A binder for this site on an actinomycete response regulator transcription factor had two kinds of chemistry to satisfy. An N-terminal loop offered backbone hydrogen bonds and charges of both signs, while the helices beside it presented leucines bordered by charged side chains.

Target sequence: MSSREELTDRELSILRALQGPATQREIGAALFLSINTVKAYNKSLYRKLGVASRHDAVTAARELGLI

Starting nanobody, numbered sequentially: QVQLVESGGGLVQAGGSLRLSCAVSGRTFRRISVGWFRQAPGKEREFVAGIGILPGRTYVADSAKGRFTISRDNAKNSVYLQMDSLKPEDTALYYCAADTGINLRVSTRESDYNYWGQGTQVTVSS

Computed backbone of the complex, before any changes:
């Protein structure tokens, strides 16, 4: 079924942070989120992008001009 | 700013095949989702097939499922609609259209496509 799906602003914030060397815990600290919340956002953005790794998420996002 | 040019239409007997091409220029092709729409005389334009910006993101309308296949070639900035087992009911003007919004899936809604080609005629005789 056709639909429209985009990353939320929070998912984009997490994705931008994934470009650098920060761990999930460090990303949470910088964004005032728990580590479990960061993991949930990662799961959501990976599903939306159709990827299974941080490297592939960042690669896909750069190719699409999201970051 | 984005231009689309369709080609490959023509006259074919029922049961035959055609491959339509949509050449896209003007902006970064890999960030563009492309849809094929068709309009028969006296009917509203309808979605046929679309291909998204992420790998494996394709969608084919029920009327064409199993008969039409959509693909893209990023090196040639082109999208293809392979139409097999053609029927007289497939007779229509076929348009390719671009959705330059970042949609991680594929839209069937005409209003989500912001650039349009001029169309290529497909005529299927019985």
């Amino acid at each position: 079924m056709s639909s429209r799906e985009e990353l939320t602003d929070r998912e984009l914030s997490i994705l931008r942070a994934l470009q650098g060397p920060a761990t999930q815990r460090e990303i949470g600290a910088a964004l005032f989120l728990s580590i479990n919340t960061v993991k949930a956002y990662n799961k959501s953005l990976y599903r939306k992008l159709g990827v299974a790794s941080r490297h592939d998420a960042v690669t896909a996002a750069r190719e699409l001009g999201l970051i | 700013q984005v231009q689309l040019v369709e080609s490959g239409g023509g006259l074919v007997q029922a049961g035959g095949s055609l491959r339509l091409s949509c050449a896209v220029s003007g902006r970064t092709f890999r960030r563009i989702s492309v849809g094929w729409f068709r309009q028969a005389p006296g009917k509203e334009r309808e979605f046929v097939a679309g291909i998204g910006i992420l790998p494996g993101r394709t969608y084919v309308a029920d009327s064409a499922k199993g008969r039409f296949t959509i693909s893209r070639d990023n090196a040639k900035n082109s999208v293809y609609l392979q139409m097999d087992s053609l029927k007289p009911e497939d007779t229509a003007l076929y348009y390719c259209a671009a959705d330059t919004g970042i949609n991680l899936r594929v839209s069937t809604r005409e209003s989500d496509y912001n650039y349009w080609g001029q169309g290529t005629q497909v005529t299927v005789s019985s």

The nanobody's CDR3 lay along target residues Ser2 to Leu7, while CDR1 and CDR2 reached target Leu49, Glu63 and Leu64. All replacements were made in the nanobody, and each mutant was built on and compared with the current lead, initially this starting design. Every structure and every gain, loss or tie described here was computed, not measured.

## Arg31Lys/Gly101Arg

Arg31 in CDR1 hydrogen-bonded to the backbone of target Glu63 and packed against Leu64, while Gly101 in CDR3 only grazed target Arg4. The mutant scored level with the current lead and was not kept. Lys31 retained the packing without the hydrogen bond, and Arg101 brought a like charge close to Arg4. A new backbone hydrogen bond from binder Ile102 to Arg4 may have offset these costs.

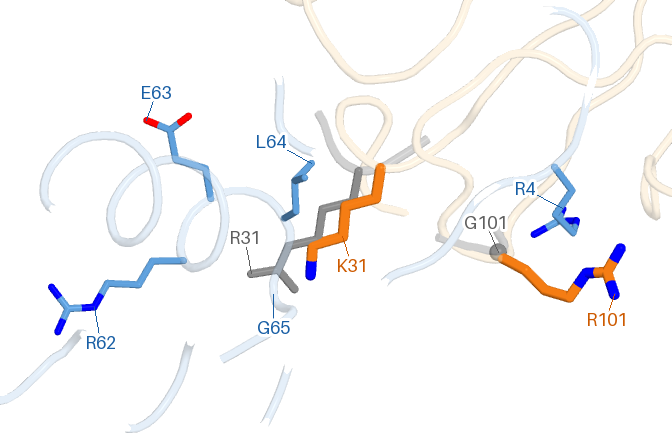
Arg31Lys/Gly101Arg near target Arg4, Glu63 and Leu64, with old side chains in gray, new ones in orange and target residues in blue. Only one of the repeated predictions is pictured each time, with dashes for its possible hydrogen bonds; some don't hold up in repeat predictions, and the text doesn't count them.

## Ile102Val/Asn103Ser

In CDR3, Ile102 rested on target Leu66, and Asn103 hydrogen-bonded to the backbone of target Ser3 and Glu5 while packing against Arg4. Shortening both was predicted to weaken binding greatly. No reliable pose emerged, but either smaller side chain might have fallen short of its partners.

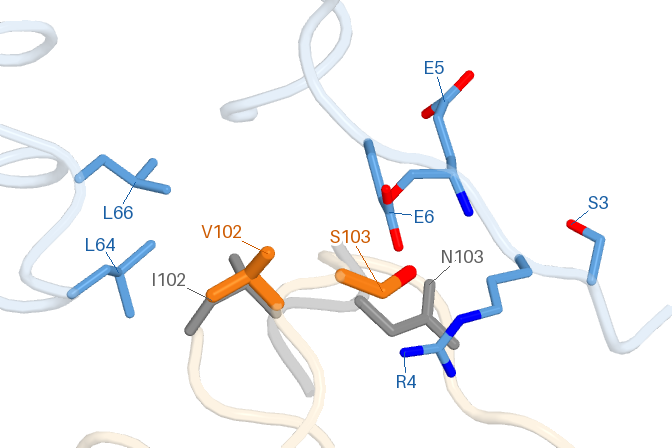
Ile102Val/Asn103Ser overlaid on the earlier pose, with target Ser3, Glu5 and Leu66.

## Leu54Glu

Leu54 in CDR2 lay against target Leu49 and Leu64. The mutant scored far below the current lead and could not be placed with confidence. A carboxylate between two leucines would probably shed water without finding a compensating partner.

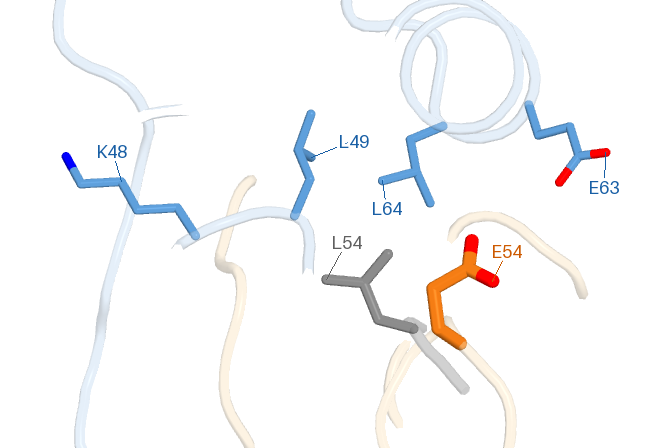
Leu54Glu overlaid on the earlier pose, with target Leu49 and Leu64.

## Ile53Trp/Ser107Lys

Ile53 in CDR2 packed against target Leu64, and Ser107 in CDR3 brushed target Ser2 and Ser3. This pair underperformed badly in silico, leaving the binding mode uncertain. The large indole may have crowded Leu64, although the lysine could also have been responsible.

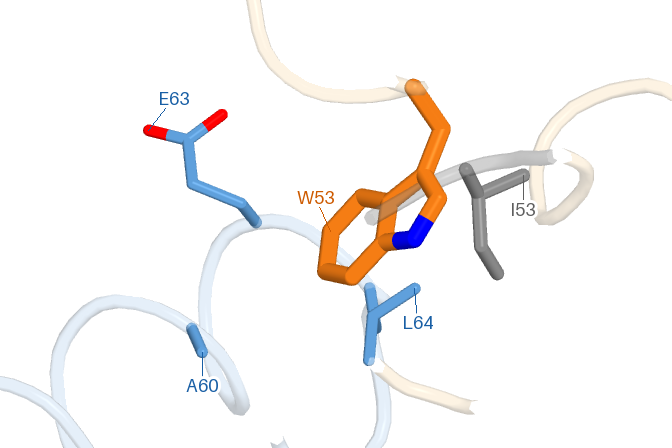
Ile53Trp beside target Ala60, Glu63 and Leu64.

## Tyr59Arg/Asp99Asn

Tyr59 in CDR2 covered target Met1 and Ser2, and Asp99 in CDR3 formed a salt bridge with target Arg4. The replacements were predicted to impair binding severely, and the model found no convincing pose. Asparagine cannot supply the charge for that bridge, a plausible cause that could not be separated from the added arginine.

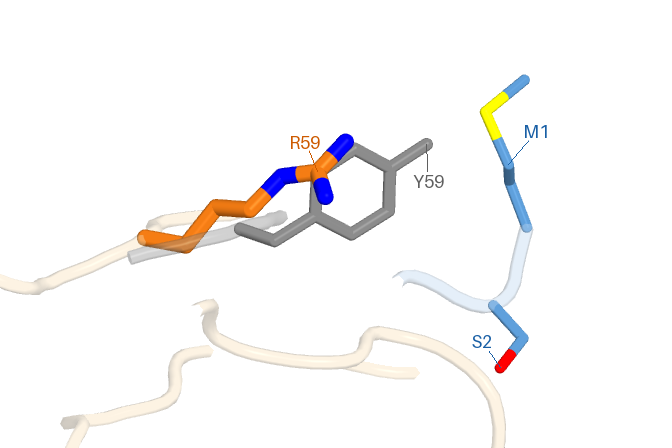
Tyr59Arg beside target Met1 and Ser2.

## Tyr59Phe/Arg105Leu

Tyr59 contacted the target's first two residues, while Arg105 in CDR3 hydrogen-bonded to target Ser3 and packed against Ser3 and Glu5. The mutant scored below the current lead. Its pose was unresolved, but leucine may have suited this polar stretch less well than a long, positively charged side chain.

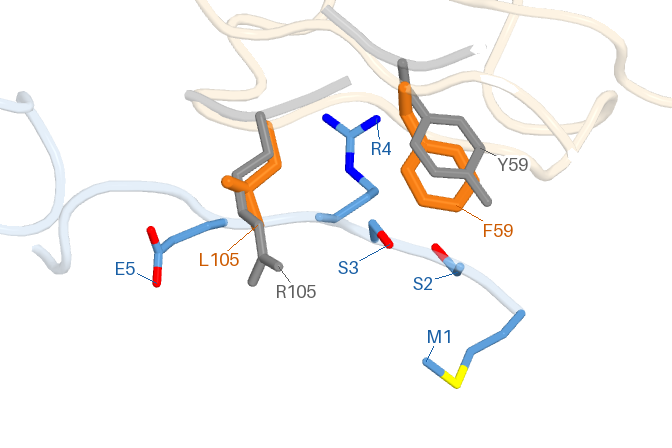
Tyr59Phe/Arg105Leu along target Met1 to Glu5.

## Leu54Ile

This replacement moved the branch point of Leu54, which touched target Leu49 and Leu64, closer to the backbone. It outperformed the current lead in silico and took its place. Ile54 packed against Leu49 alone, so the contacts did not explain the gain. Together with Leu54Glu, the result suggested a hydrophobic position sensitive to shape.

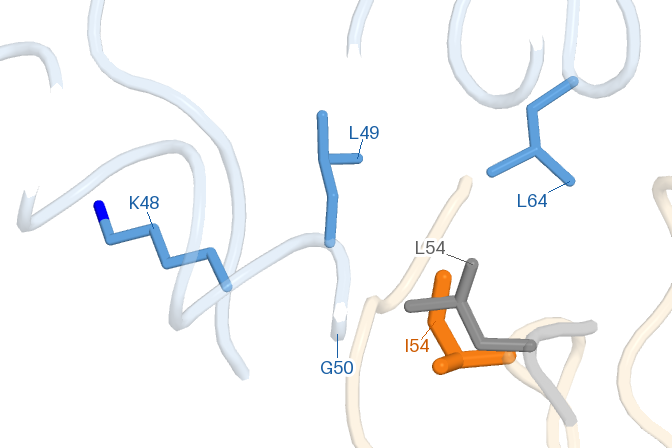
Leu54Ile beside target Leu49 and Leu64.

## Arg31Leu/Asp99Gln

Arg31 bonded to the backbone of target Glu63 and leaned on Leu64, and Asp99 paired with target Arg4. Neutralizing both was predicted to weaken binding sharply, with no dependable pose. Because Lys31 had given up the hydrogen bond in a mutant that held level, the lost charge at position 99 was the likelier cause.

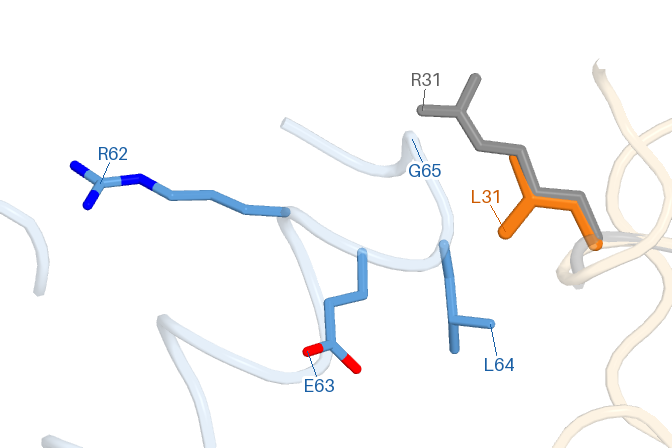
Arg31Leu overlaid on the earlier pose, with target Glu63 and Leu64.

## Arg30His/Ile53Met

Arg30 in CDR1 made only glancing contact with target Leu64, against which Ile53 packed. The mutant scored well below the current lead and settled into no clear pose. Flexible methionine may have fitted less well than a β-branched residue, though the histidine's share was unknown.

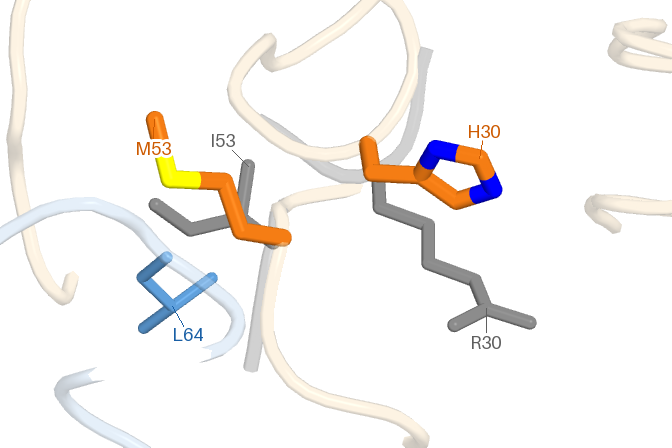
Arg30His/Ile53Met overlaid on the earlier pose, with target Leu64.

## Ser107Arg/Arg109Asn

Both CDR3 positions were peripheral, with Ser107 skimming target Ser2 and Ser3 and Arg109 skimming target Arg4. In silico, the mutant underperformed by a wide margin, and its placement was uncertain. Such light contacts did not account for the loss, which might have reflected a change in loop conformation.

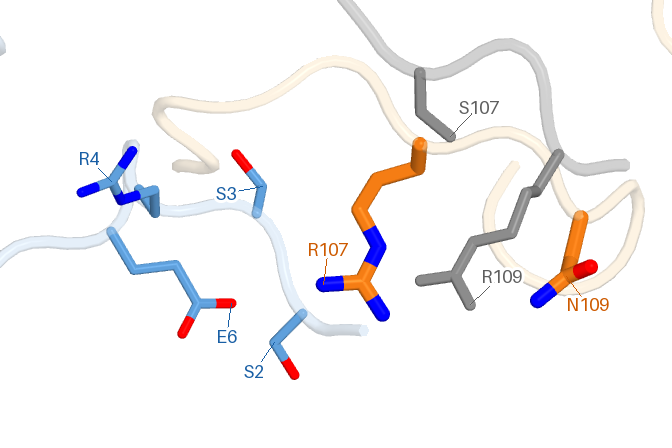
Ser107Arg/Arg109Asn near target Ser2, Ser3 and Arg4.

## Gly101Lys/Asn103Leu

In the current lead, the Gly101 backbone hydrogen-bonded to target Arg4, and Asn103 packed against Arg4 while bonding to the backbone of Ser3 and Glu5. The pair was predicted to impair binding heavily. No trustworthy pose was obtained, but leucine lacks the amide group that probably anchored position 103.

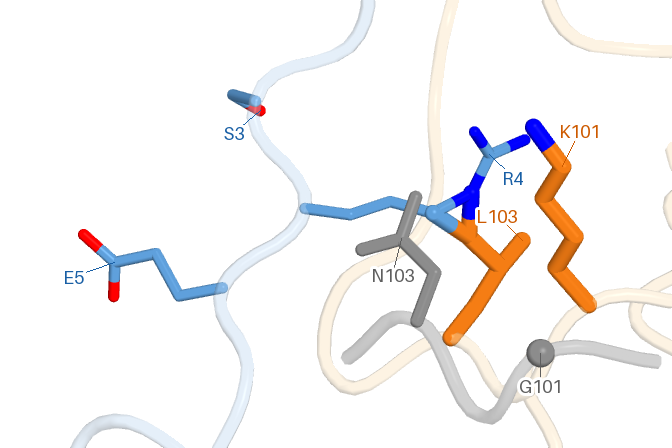
Gly101Lys/Asn103Leu beside target Ser3, Arg4 and Glu5.

## Ile53Val/Gly101Lys

Ile53 sat against target Leu64, and Gly101 met target Arg4 through its backbone. This mutant scored far above the current lead and replaced it. Val53 still reached Leu64, Lys101 kept the backbone bond and added a salt bridge to target Glu6, and binder Ile102 gained a backbone hydrogen bond to Arg4. The new charge pair was a plausible contributor, though neither replacement was tested alone. Its presence here also pointed to Asn103Leu as the liability in the preceding mutant.

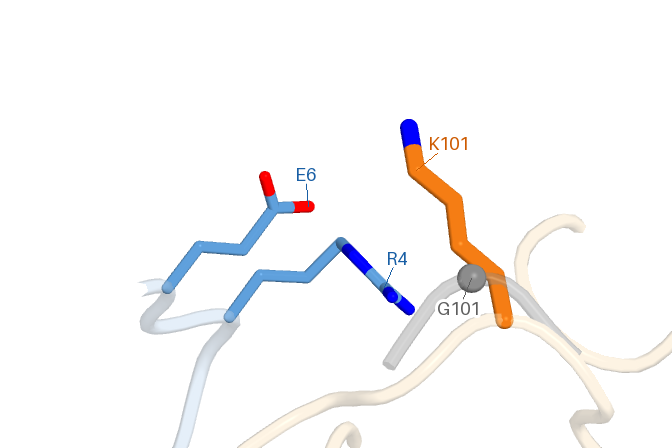
Gly101Lys beside target Arg4 and Glu6.

## Lys101Arg/Val106Phe

Lys101 engaged target Arg4 and Glu6, while Val106 in CDR3 shared a backbone hydrogen bond with target Ser3. The mutant underperformed the current lead in silico. Phe106 preserved its backbone bond, but Arg101 lost both interactions and again sat close to the like charge of Arg4. Binder Asp112 also lost its packing and salt bridge with Arg4, and Tyr59 left target Ser2. Arginine apparently could not stand in for lysine, although the phenylalanine may have contributed.

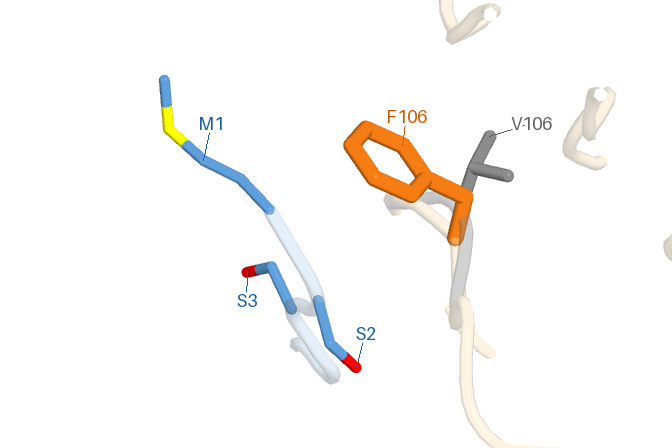
Val106Phe beside target Met1, Ser2 and Ser3.

## Val53Phe/Leu104Ala

Val53 touched target Leu64. Leu104 in CDR3 made a backbone hydrogen bond with target Glu5 and nestled among Glu5, Glu6, Leu7, Lys48 and Leu49. The replacements were predicted to weaken binding drastically and gave no credible pose. Alanine probably left that pocket largely empty, and a ring at position 53 may have been too bulky.

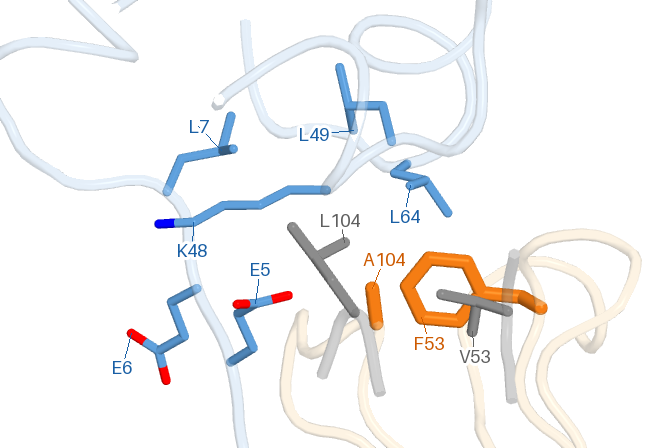
Val53Phe/Leu104Ala overlaid on the earlier pose, with target Leu7, Lys48, Leu49 and Leu64.

## Tyr59Glu/Leu104Phe

Tyr59 lay over target Met1 and Ser2, and Leu104 occupied the pocket between the target's loop and its Lys48 and Leu49. The pair was predicted to strengthen binding, and this mutant became the current lead. Phe104 kept all the leucine's contacts and also reached target Leu66, whereas Glu59 had no persistent partner. Backbone hydrogen bonds from binder Ile102 to Arg4 and from Val106 to Ser3 disappeared. Fuller packing in the pocket may have outweighed these losses, though the glutamate's effect was not isolated.

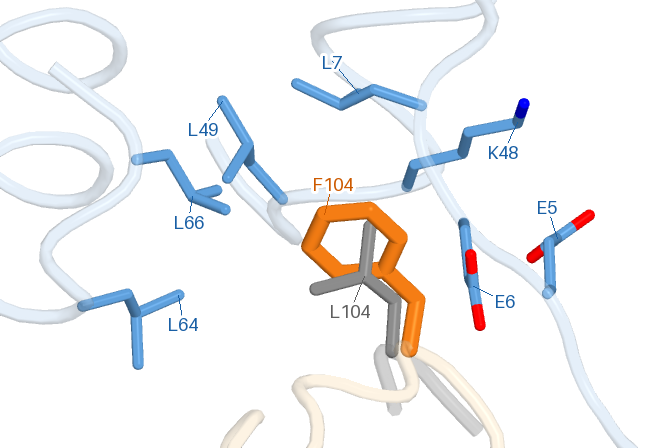
Leu104Phe among target Glu5, Glu6, Leu7, Lys48, Leu49 and Leu66.

## Val106Gln/Ser107Asp

Val106 and Ser107 now made only faint contact with target Ser3. The mutant scored far below the current lead. Gln106 found no stable partner, and although Asp107 formed a salt bridge with target Arg4, binder Lys101 lost its bridge to Glu6. Binder Arg30 also stopped packing on Leu64, as did Asp112 on Arg4. The new charge pair seemed to come at the expense of the wider interface.

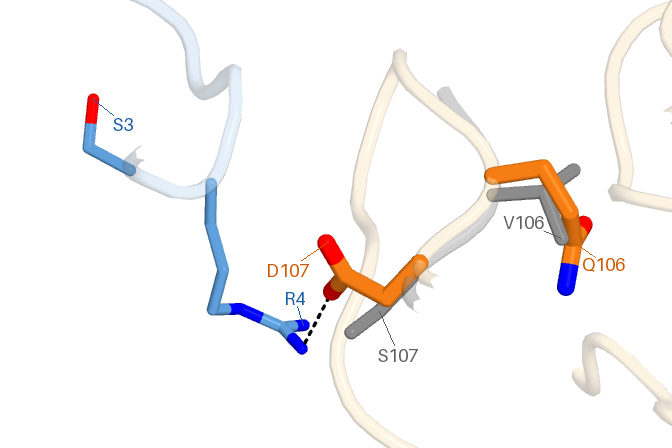
Val106Gln/Ser107Asp beside target Ser3 and Arg4.

## Arg105Lys/Arg109Phe

Arg105 packed against target Glu5, and Arg109 lay at the fringe of target Arg4. Predicted binding was essentially unchanged, so the current lead stood. Lys105 hydrogen-bonded to the backbone of target Ser2 and packed against Ser3 and Glu5, while Phe109 touched Ser3. Lysine probably filled the arginine's role, and the extra contacts brought no evident advantage.

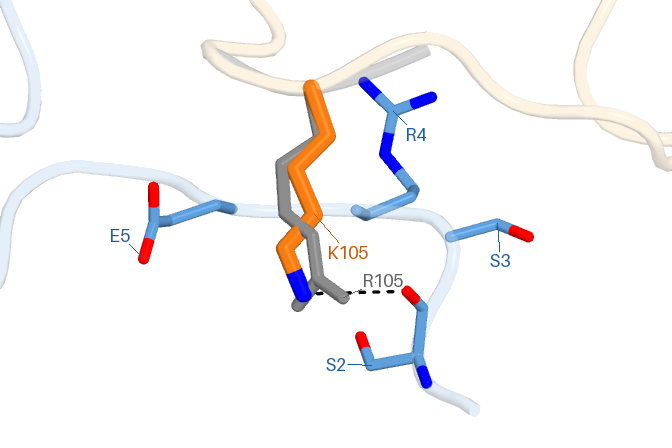
Arg105Lys along target Ser2 to Glu5.

## Arg57Phe

Arg57 in CDR2 hydrogen-bonded to the backbone of target Arg47 and Lys48. This single replacement was predicted to impair binding greatly, and the pose became uncertain. Carbonyls exposed near the end of a helix suit a guanidinium donor, and a phenyl ring presumably left them unsatisfied.

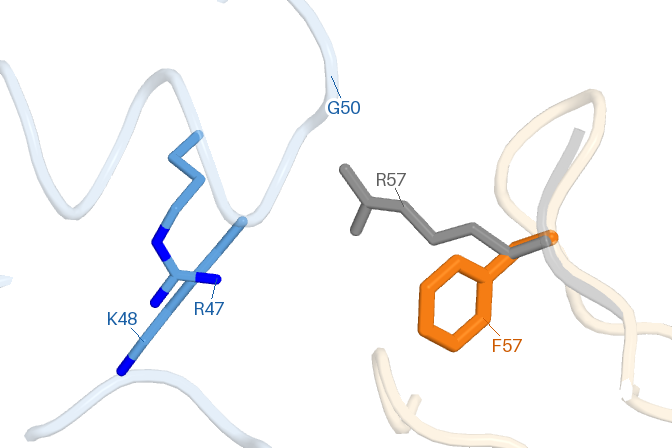
Arg57Phe overlaid on the earlier pose, with target Arg47, Lys48 and Gly50.

## What the predictions favored

The best design carried Ile53Val/Leu54Ile/Tyr59Glu/Gly101Lys/Leu104Phe. It scored far above the starting nanobody, and its interface was modelled with confidence.

Final sequence: QVQLVESGGGLVQAGGSLRLSCAVSGRTFRRISVGWFRQAPGKEREFVAGIGVIPGRTEVADSAKGRFTISRDNAKNSVYLQMDSLKPEDTALYYCAADTKINFRVSTRESDYNYWGQGTQVTVSS

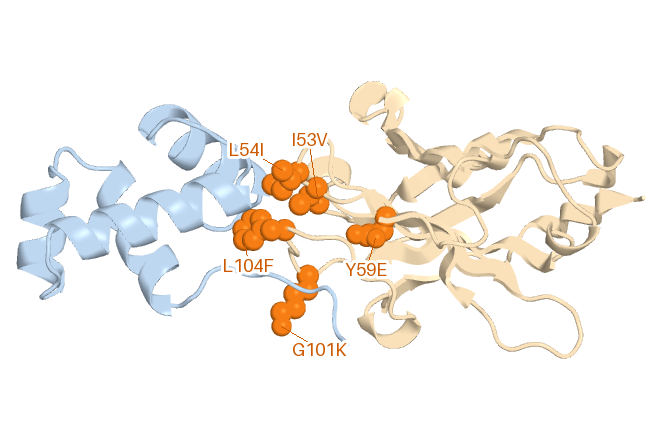
The final complex, with the target in pale blue, the binder in pale orange and side chains differing from the start as orange spheres.

The predictions favored a large hydrophobic residue at binder position 104, with phenylalanine reaching target Leu7, Lys48, Leu49 and Leu66. Compact, branched side chains suited the surrounding leucines: binder Val53 on Leu64, Ile54 on Leu49, and Ile102 on Leu64 and Leu66.

Around this core, the models favored matched polar partners. Binder Asp99 and Asp112 paired with target Arg4, Lys101 with Glu6, and Arg30 with Glu63. The amide of binder Asn103 and the guanidinium groups of Arg57 and Arg31 served target backbone atoms, although a mutant with lysine at 31 held level. Position 105 appeared to accept either arginine or lysine, and position 59 needed no lasting contact.

The clearest things to avoid, each shown by a single replacement, were a carboxylate at binder position 54 and a phenyl ring in place of Arg57. Paired replacements argued less directly against larger or unbranched residues at 53, a neutral residue at 99, arginine in place of Lys101, loss of the amide at 103, a small side chain at 104, and a charge of either sign at 107.